# Side-chain changes in a nanobody modelled against an S16 family serine protease

The target is an S16 family serine protease, or possibly one domain of it, from the Terrabacteria group.

Target sequence: LFYENSHTKPKNNIKISGTGGIEEDGTVTPIGGIYHKVLASKNNGAQIMFVPWGNYPGALGAKEDLGAKELEIIPVQNLSEAITYINEM

Starting nanobody (VHH): QVQLQESGGGLVQAGGSLRLSCAASGRTSSIRRIGWFRQAPGKEREFVATVNWSTGDTVYADFVKGRFTLSRDNAKNMVYLQMNSLKPEDTAVYYCGALVRDSSSSLLRFRMYWGQGTQVTVSS

The site spans helices carrying Trp53, Tyr56, Glu81, Tyr85 and Glu88, strands carrying Ile48, Glu72, Ile74 and Pro75, and loop residues including Gln77 and Met89. The nanobody meets it with all three CDRs and part of its framework. Numbering is sequential along each chain rather than following an antibody scheme.

All structures and outcomes are model predictions, and experiments might show different effects. Each variant carries one nanobody mutation and is compared with the template, the best design so far.

## Arg33→Tyr

Arg33 in CDR1 lies against the target's Trp53 and forms a salt bridge with its Glu81. With tyrosine here, the variant is predicted to be worse than the template. The pose shifts, and Tyr33 hydrogen-bonds to Glu81 and the Gln77 backbone while touching Trp53 and Val76. These contacts apparently cannot make up for the lost salt bridge and two others, from the nanobody's Arg32 and Arg101 to target Glu88.

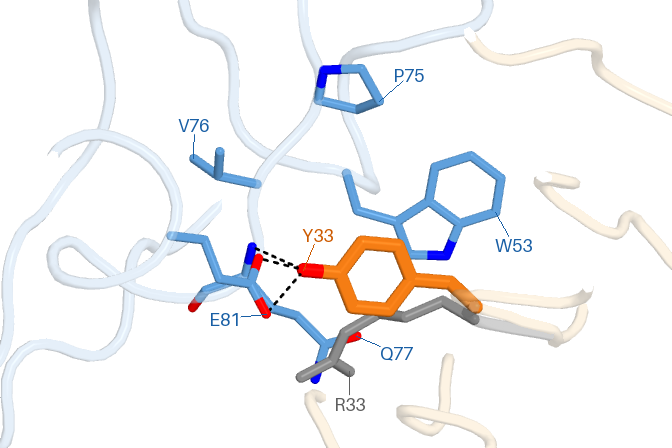
Arg33→Tyr near Trp53, Gln77 and Glu81, with the old side chain gray, the new one orange and target residues blue. The close-ups each come from a single predicted structure, whose polar contacts are dashed; some don't hold up in repeat predictions, and the text doesn't count them.

## Met112→Gln

Met112 in CDR3 rests on the target's Trp53 and Tyr56. The glutamine variant is predicted to bind far less tightly than the template. No reliable pose emerges, possibly because a polar amide is a poor substitute for methionine against two aromatic rings.

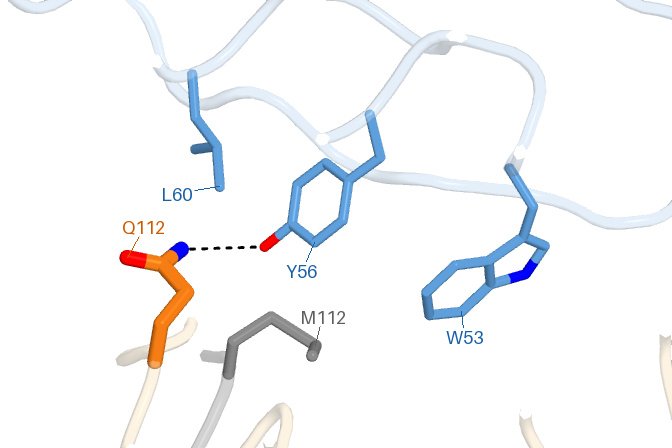
Met112→Gln with target Trp53, Tyr56 and Leu60.

## Met112→Phe

Phenylalanine replaces the same methionine beside Trp53 and Tyr56. Predicted binding goes up, and this variant becomes the template. Phe112 retains both partners, and its flat, rigid ring probably fits them better than a flexible chain does. Elsewhere, the nanobody's Arg33 gains a hydrogen bond to target Gln77, while its Asn52 loses one to Glu81.

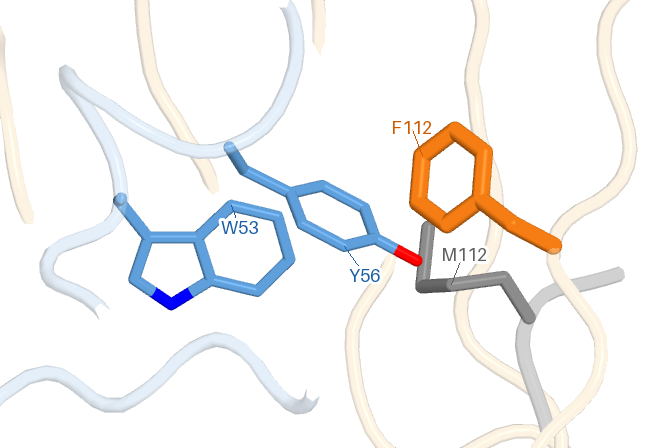
Met112→Phe with target Trp53 and Tyr56.

## Arg32→Phe

Arg32 in CDR1 forms a salt bridge with the target's Glu88. Against the template, phenylalanine is computed to be worse. The ring meets Glu81 and Tyr85 but offers no charge, and CDR3 loses contacts with target Glu72, Ile74 and Met89. The ion pair seems more useful than the added packing.

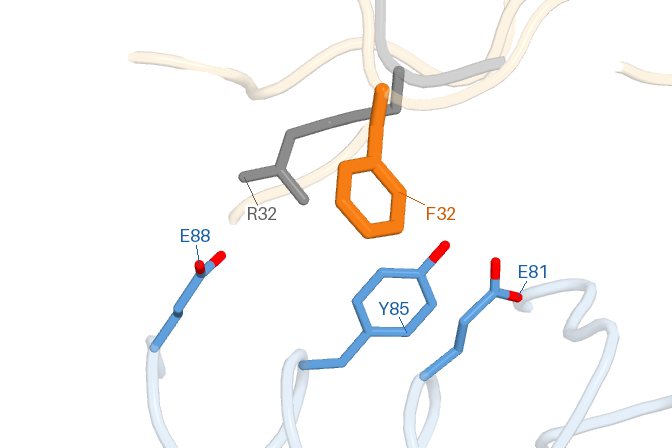
Arg32→Phe with target Glu81, Tyr85 and Glu88.

## Arg33→Leu

Arg33 now engages the target's Trp53, Gln77 and Glu81. The leucine variant is expected to bind less tightly than the template. It adopts a different pose, with Leu33 touching only Trp53. Together with the tyrosine result, this suggests that a positive charge near Glu81 helps position the nanobody.

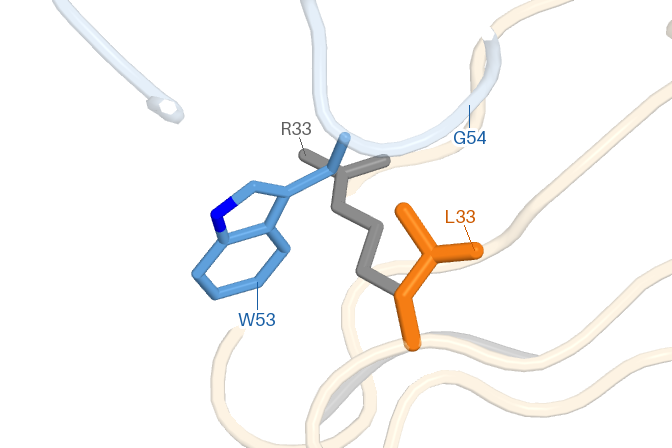
Arg33→Leu with target Trp53 and Gly54, the old binder overlaid on the new pose.

## Phe112→Trp

Tryptophan replaces the phenylalanine that contacts target Trp53 and Tyr56. Predicted binding drops sharply. The model finds no dependable pose, which may mean that the double ring is too large for this space.

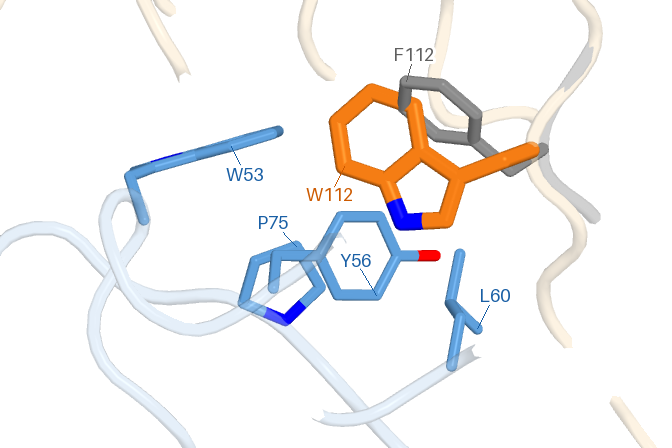
Phe112→Trp with target Trp53, Tyr56, Leu60 and Pro75, the variant overlaid on the earlier pose.

## Asp57→Tyr

Asp57 in CDR2 hydrogen-bonds to the target's Gln77. Tyrosine here is computed to be equivalent to the template, which is retained. Tyr57 also bonds to Gln77 and leans against it, but the extra contact brings no evident benefit.

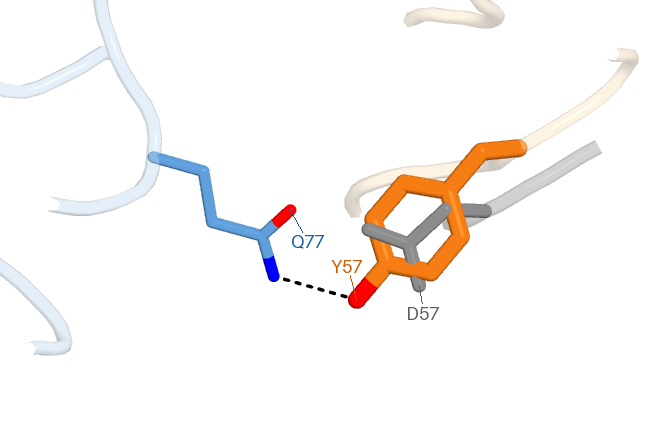
Asp57→Tyr with target Gln77.

## Leu99→His

Leu99 in CDR3 sits against the target's Trp53 and Pro75. The histidine variant is predicted to bind much more weakly than the template. His99 keeps only Pro75, and the nanobody's Leu108 loses target Ile48 and Ile74. A polar ring probably suits this hydrophobic surface poorly and unsettles the rest of the loop.

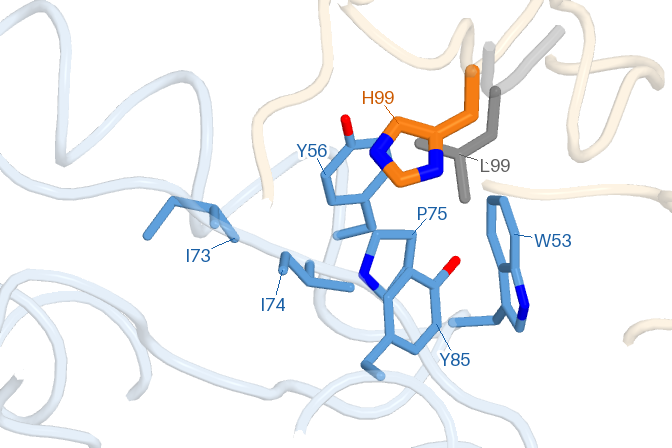
Leu99→His with target residues including Trp53, Ile74 and Pro75.

## Ser106→Asn

Ser106 in CDR3 only grazes the target's Met89. With asparagine, predicted binding stays put. Asn106 is equally peripheral, which likely explains the tolerance. The bond from nanobody Arg33 to target Gln77 disappears without apparent cost.

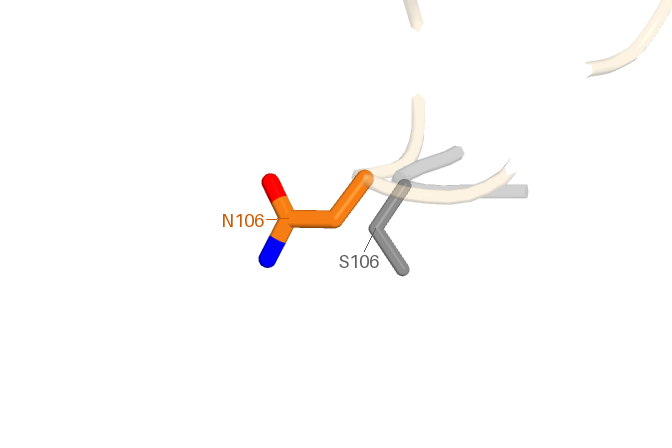
Ser106→Asn, with no target residue near enough to be drawn.

## Asp57→Leu

Leucine replaces the aspartate that bonds to target Gln77. The computed result is level with the template. Leu57 merely brushes Gln77, and the nanobody's Arg33 also loses its bond to that residue, so neither hydrogen bond appears essential.

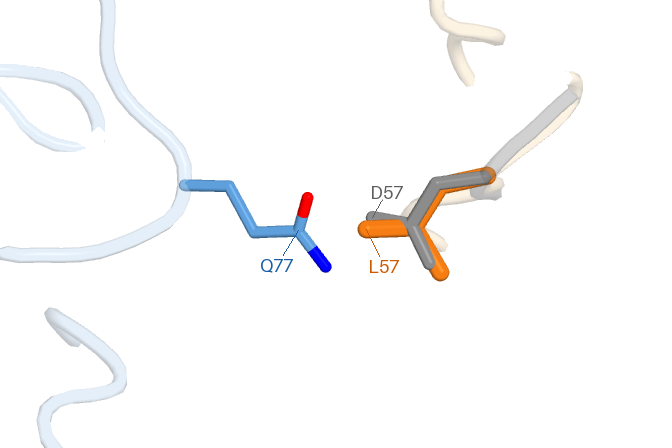
Asp57→Leu with target Gln77.

## Leu99→Trp

Tryptophan takes the place of the leucine touching target Trp53 and Pro75. This variant is expected to bind far less tightly than the template. Trp99 contacts Ile74 and Pro75 but not Trp53, and the nanobody's Leu108 loses target Ile48, Ile74 and Met89. As with histidine, a rigid ring seems to disturb packing that leucine supports.

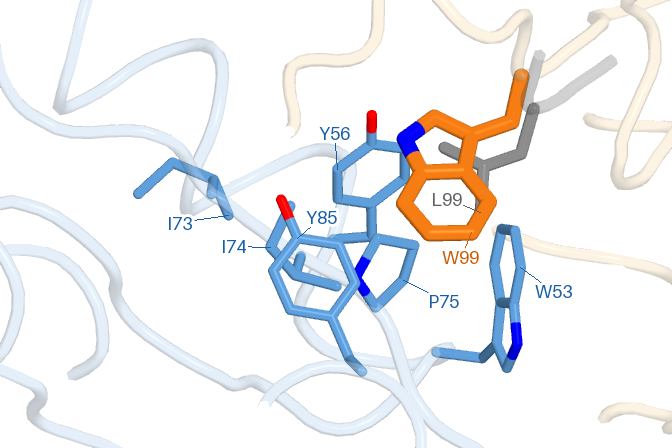
Leu99→Trp with target residues including Trp53, Ile74 and Pro75.

## Leu107→Tyr

Leu107 in CDR3 touches the target's Ile14. With tyrosine, predicted binding is essentially unchanged. Tyr107 keeps that contact, which either side chain can apparently supply.

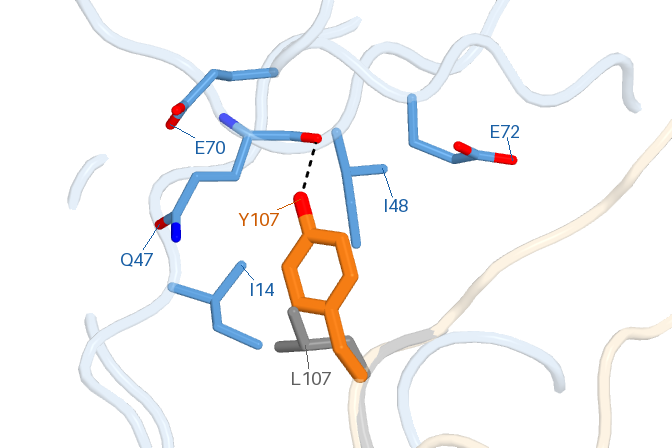
Leu107→Tyr with target residues including Ile14, Ile48 and Glu72.

## Phe112→Val

Valine replaces the ring lying against target Trp53 and Tyr56. The variant is computed to be far worse than the template. Val112 reaches only Tyr56 and is probably too small to fill the space. A new contact from the nanobody's Trp114 to Tyr56 does not compensate.

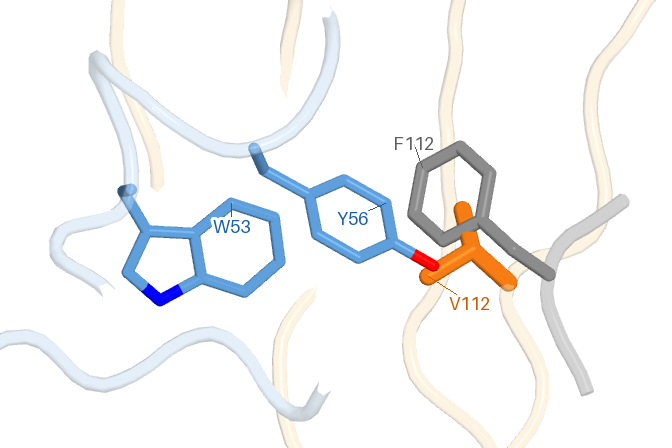
Phe112→Val with target Trp53 and Tyr56.

## Phe112→Arg

Arginine replaces Phe112 beside the same two target aromatics. This variant is predicted to bind much less tightly than the template. The pose shifts and Arg112 finds no stable partner, consistent with the cost of burying a charge in a hydrophobic spot.

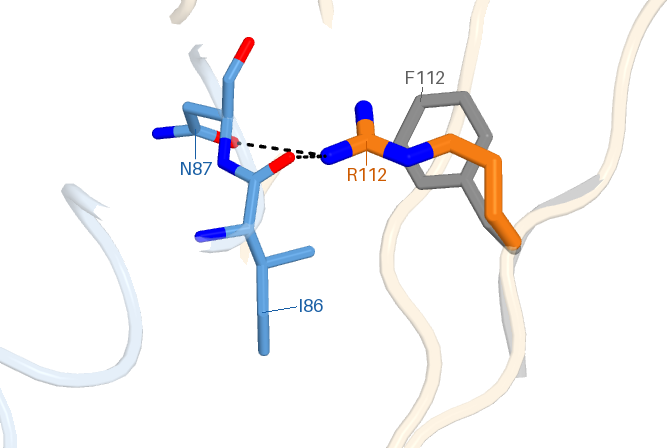
Phe112→Arg with target Ile86 and Asn87, the old binder overlaid on the new pose.

## Phe112→Ile

Isoleucine is substituted for Phe112, again next to target Trp53 and Tyr56. Predicted binding holds about steady, and the template keeps phenylalanine. Like valine, Ile112 contacts only Tyr56, so the contacts do not explain their different outcomes. Its additional carbon may fill just enough space.

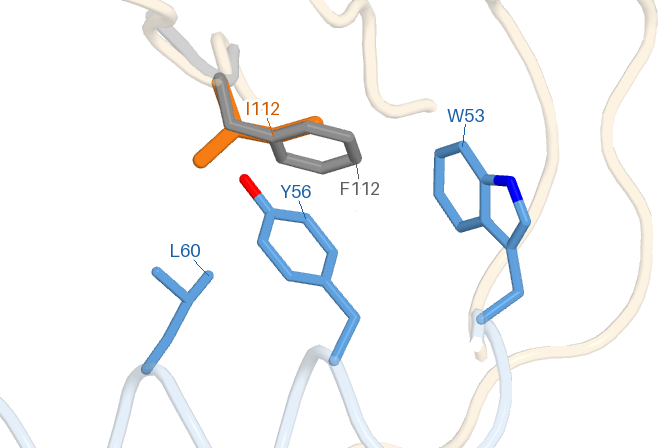
Phe112→Ile with target Trp53, Tyr56 and Leu60.

## Thr50→Leu

Thr50 in CDR2 rests against the target's Trp53. Leucine is computed to be worse than the template. Leu50 still touches Trp53, while the nanobody's Arg33 loses its bond to target Gln77. That loss is tolerated in other variants, so crowding by the larger side chain is a likelier cause.

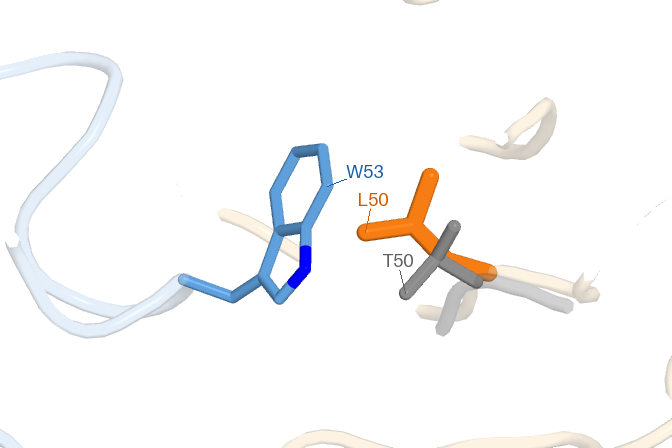
Thr50→Leu with target Trp53.

## Asp57→Ser

Serine replaces Asp57, the hydrogen-bond partner of target Gln77. The variant is predicted to bind more tightly than the template and takes its place. Ser57 keeps the bond, so the contacts do not account for the gain. Removing the charge is not sufficient, since tyrosine and leucine also do that, but a small, neutral hydrogen-bonding group may fit best.

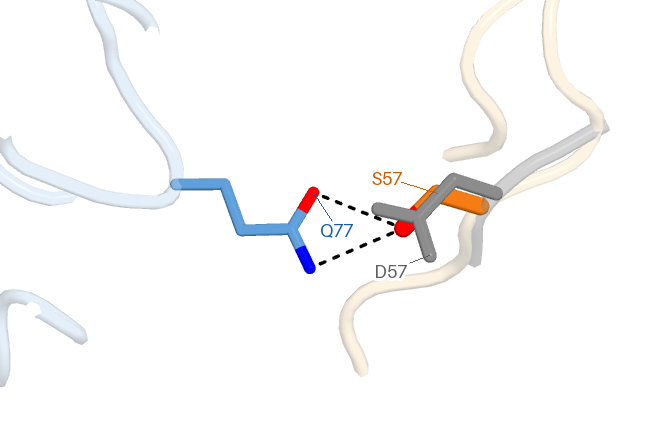
Asp57→Ser with target Gln77.

## Final design

The best design combines Met112→Phe and Asp57→Ser. It is predicted to bind far better than the starting nanobody, with a well-defined modelled interface.

Final sequence: QVQLQESGGGLVQAGGSLRLSCAASGRTSSIRRIGWFRQAPGKEREFVATVNWSTGSTVYADFVKGRFTLSRDNAKNMVYLQMNSLKPEDTAVYYCGALVRDSSSSLLRFRFYWGQGTQVTVSS

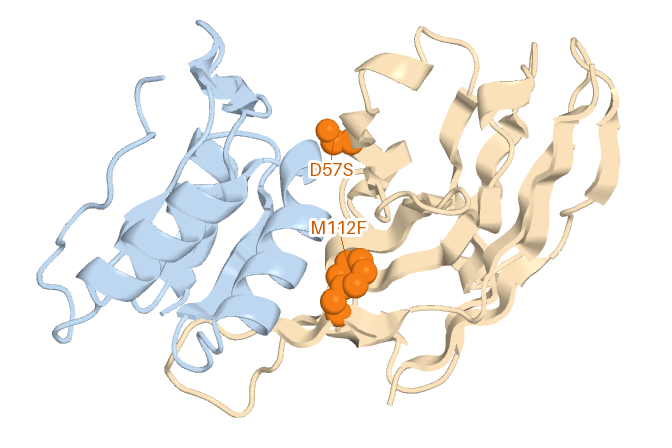
The final complex, with the target pale blue, the nanobody pale orange and the mutated side chains as orange spheres.

## What the predictions favor for this target

The predictions favor close hydrophobic packing around the target's Trp53, Tyr56 and Pro75. Nanobody position 112 needs a medium-sized nonpolar side chain such as phenylalanine or isoleucine, with methionine weaker than phenylalanine in the model. Leucine is preferred at 99 and threonine at 50. The nanobody's Phe37 and Phe47 also cover Trp53, while Leu108 and Phe110 cover the target's Ile74 and Tyr85, although these four are not varied here.

Around this core, the predictions favor arginines at nanobody positions 32 and 33, paired with target Glu88 and Glu81. Arg101, also untested, adds another salt bridge to Glu88. Serine is the best residue tried at 57, facing target Gln77, and positions 106 and 107 tolerate the changes tried.

The changes to avoid are polar, charged, undersized or oversized side chains at 112, rings at 99, added bulk at 50, and loss of either CDR1 arginine.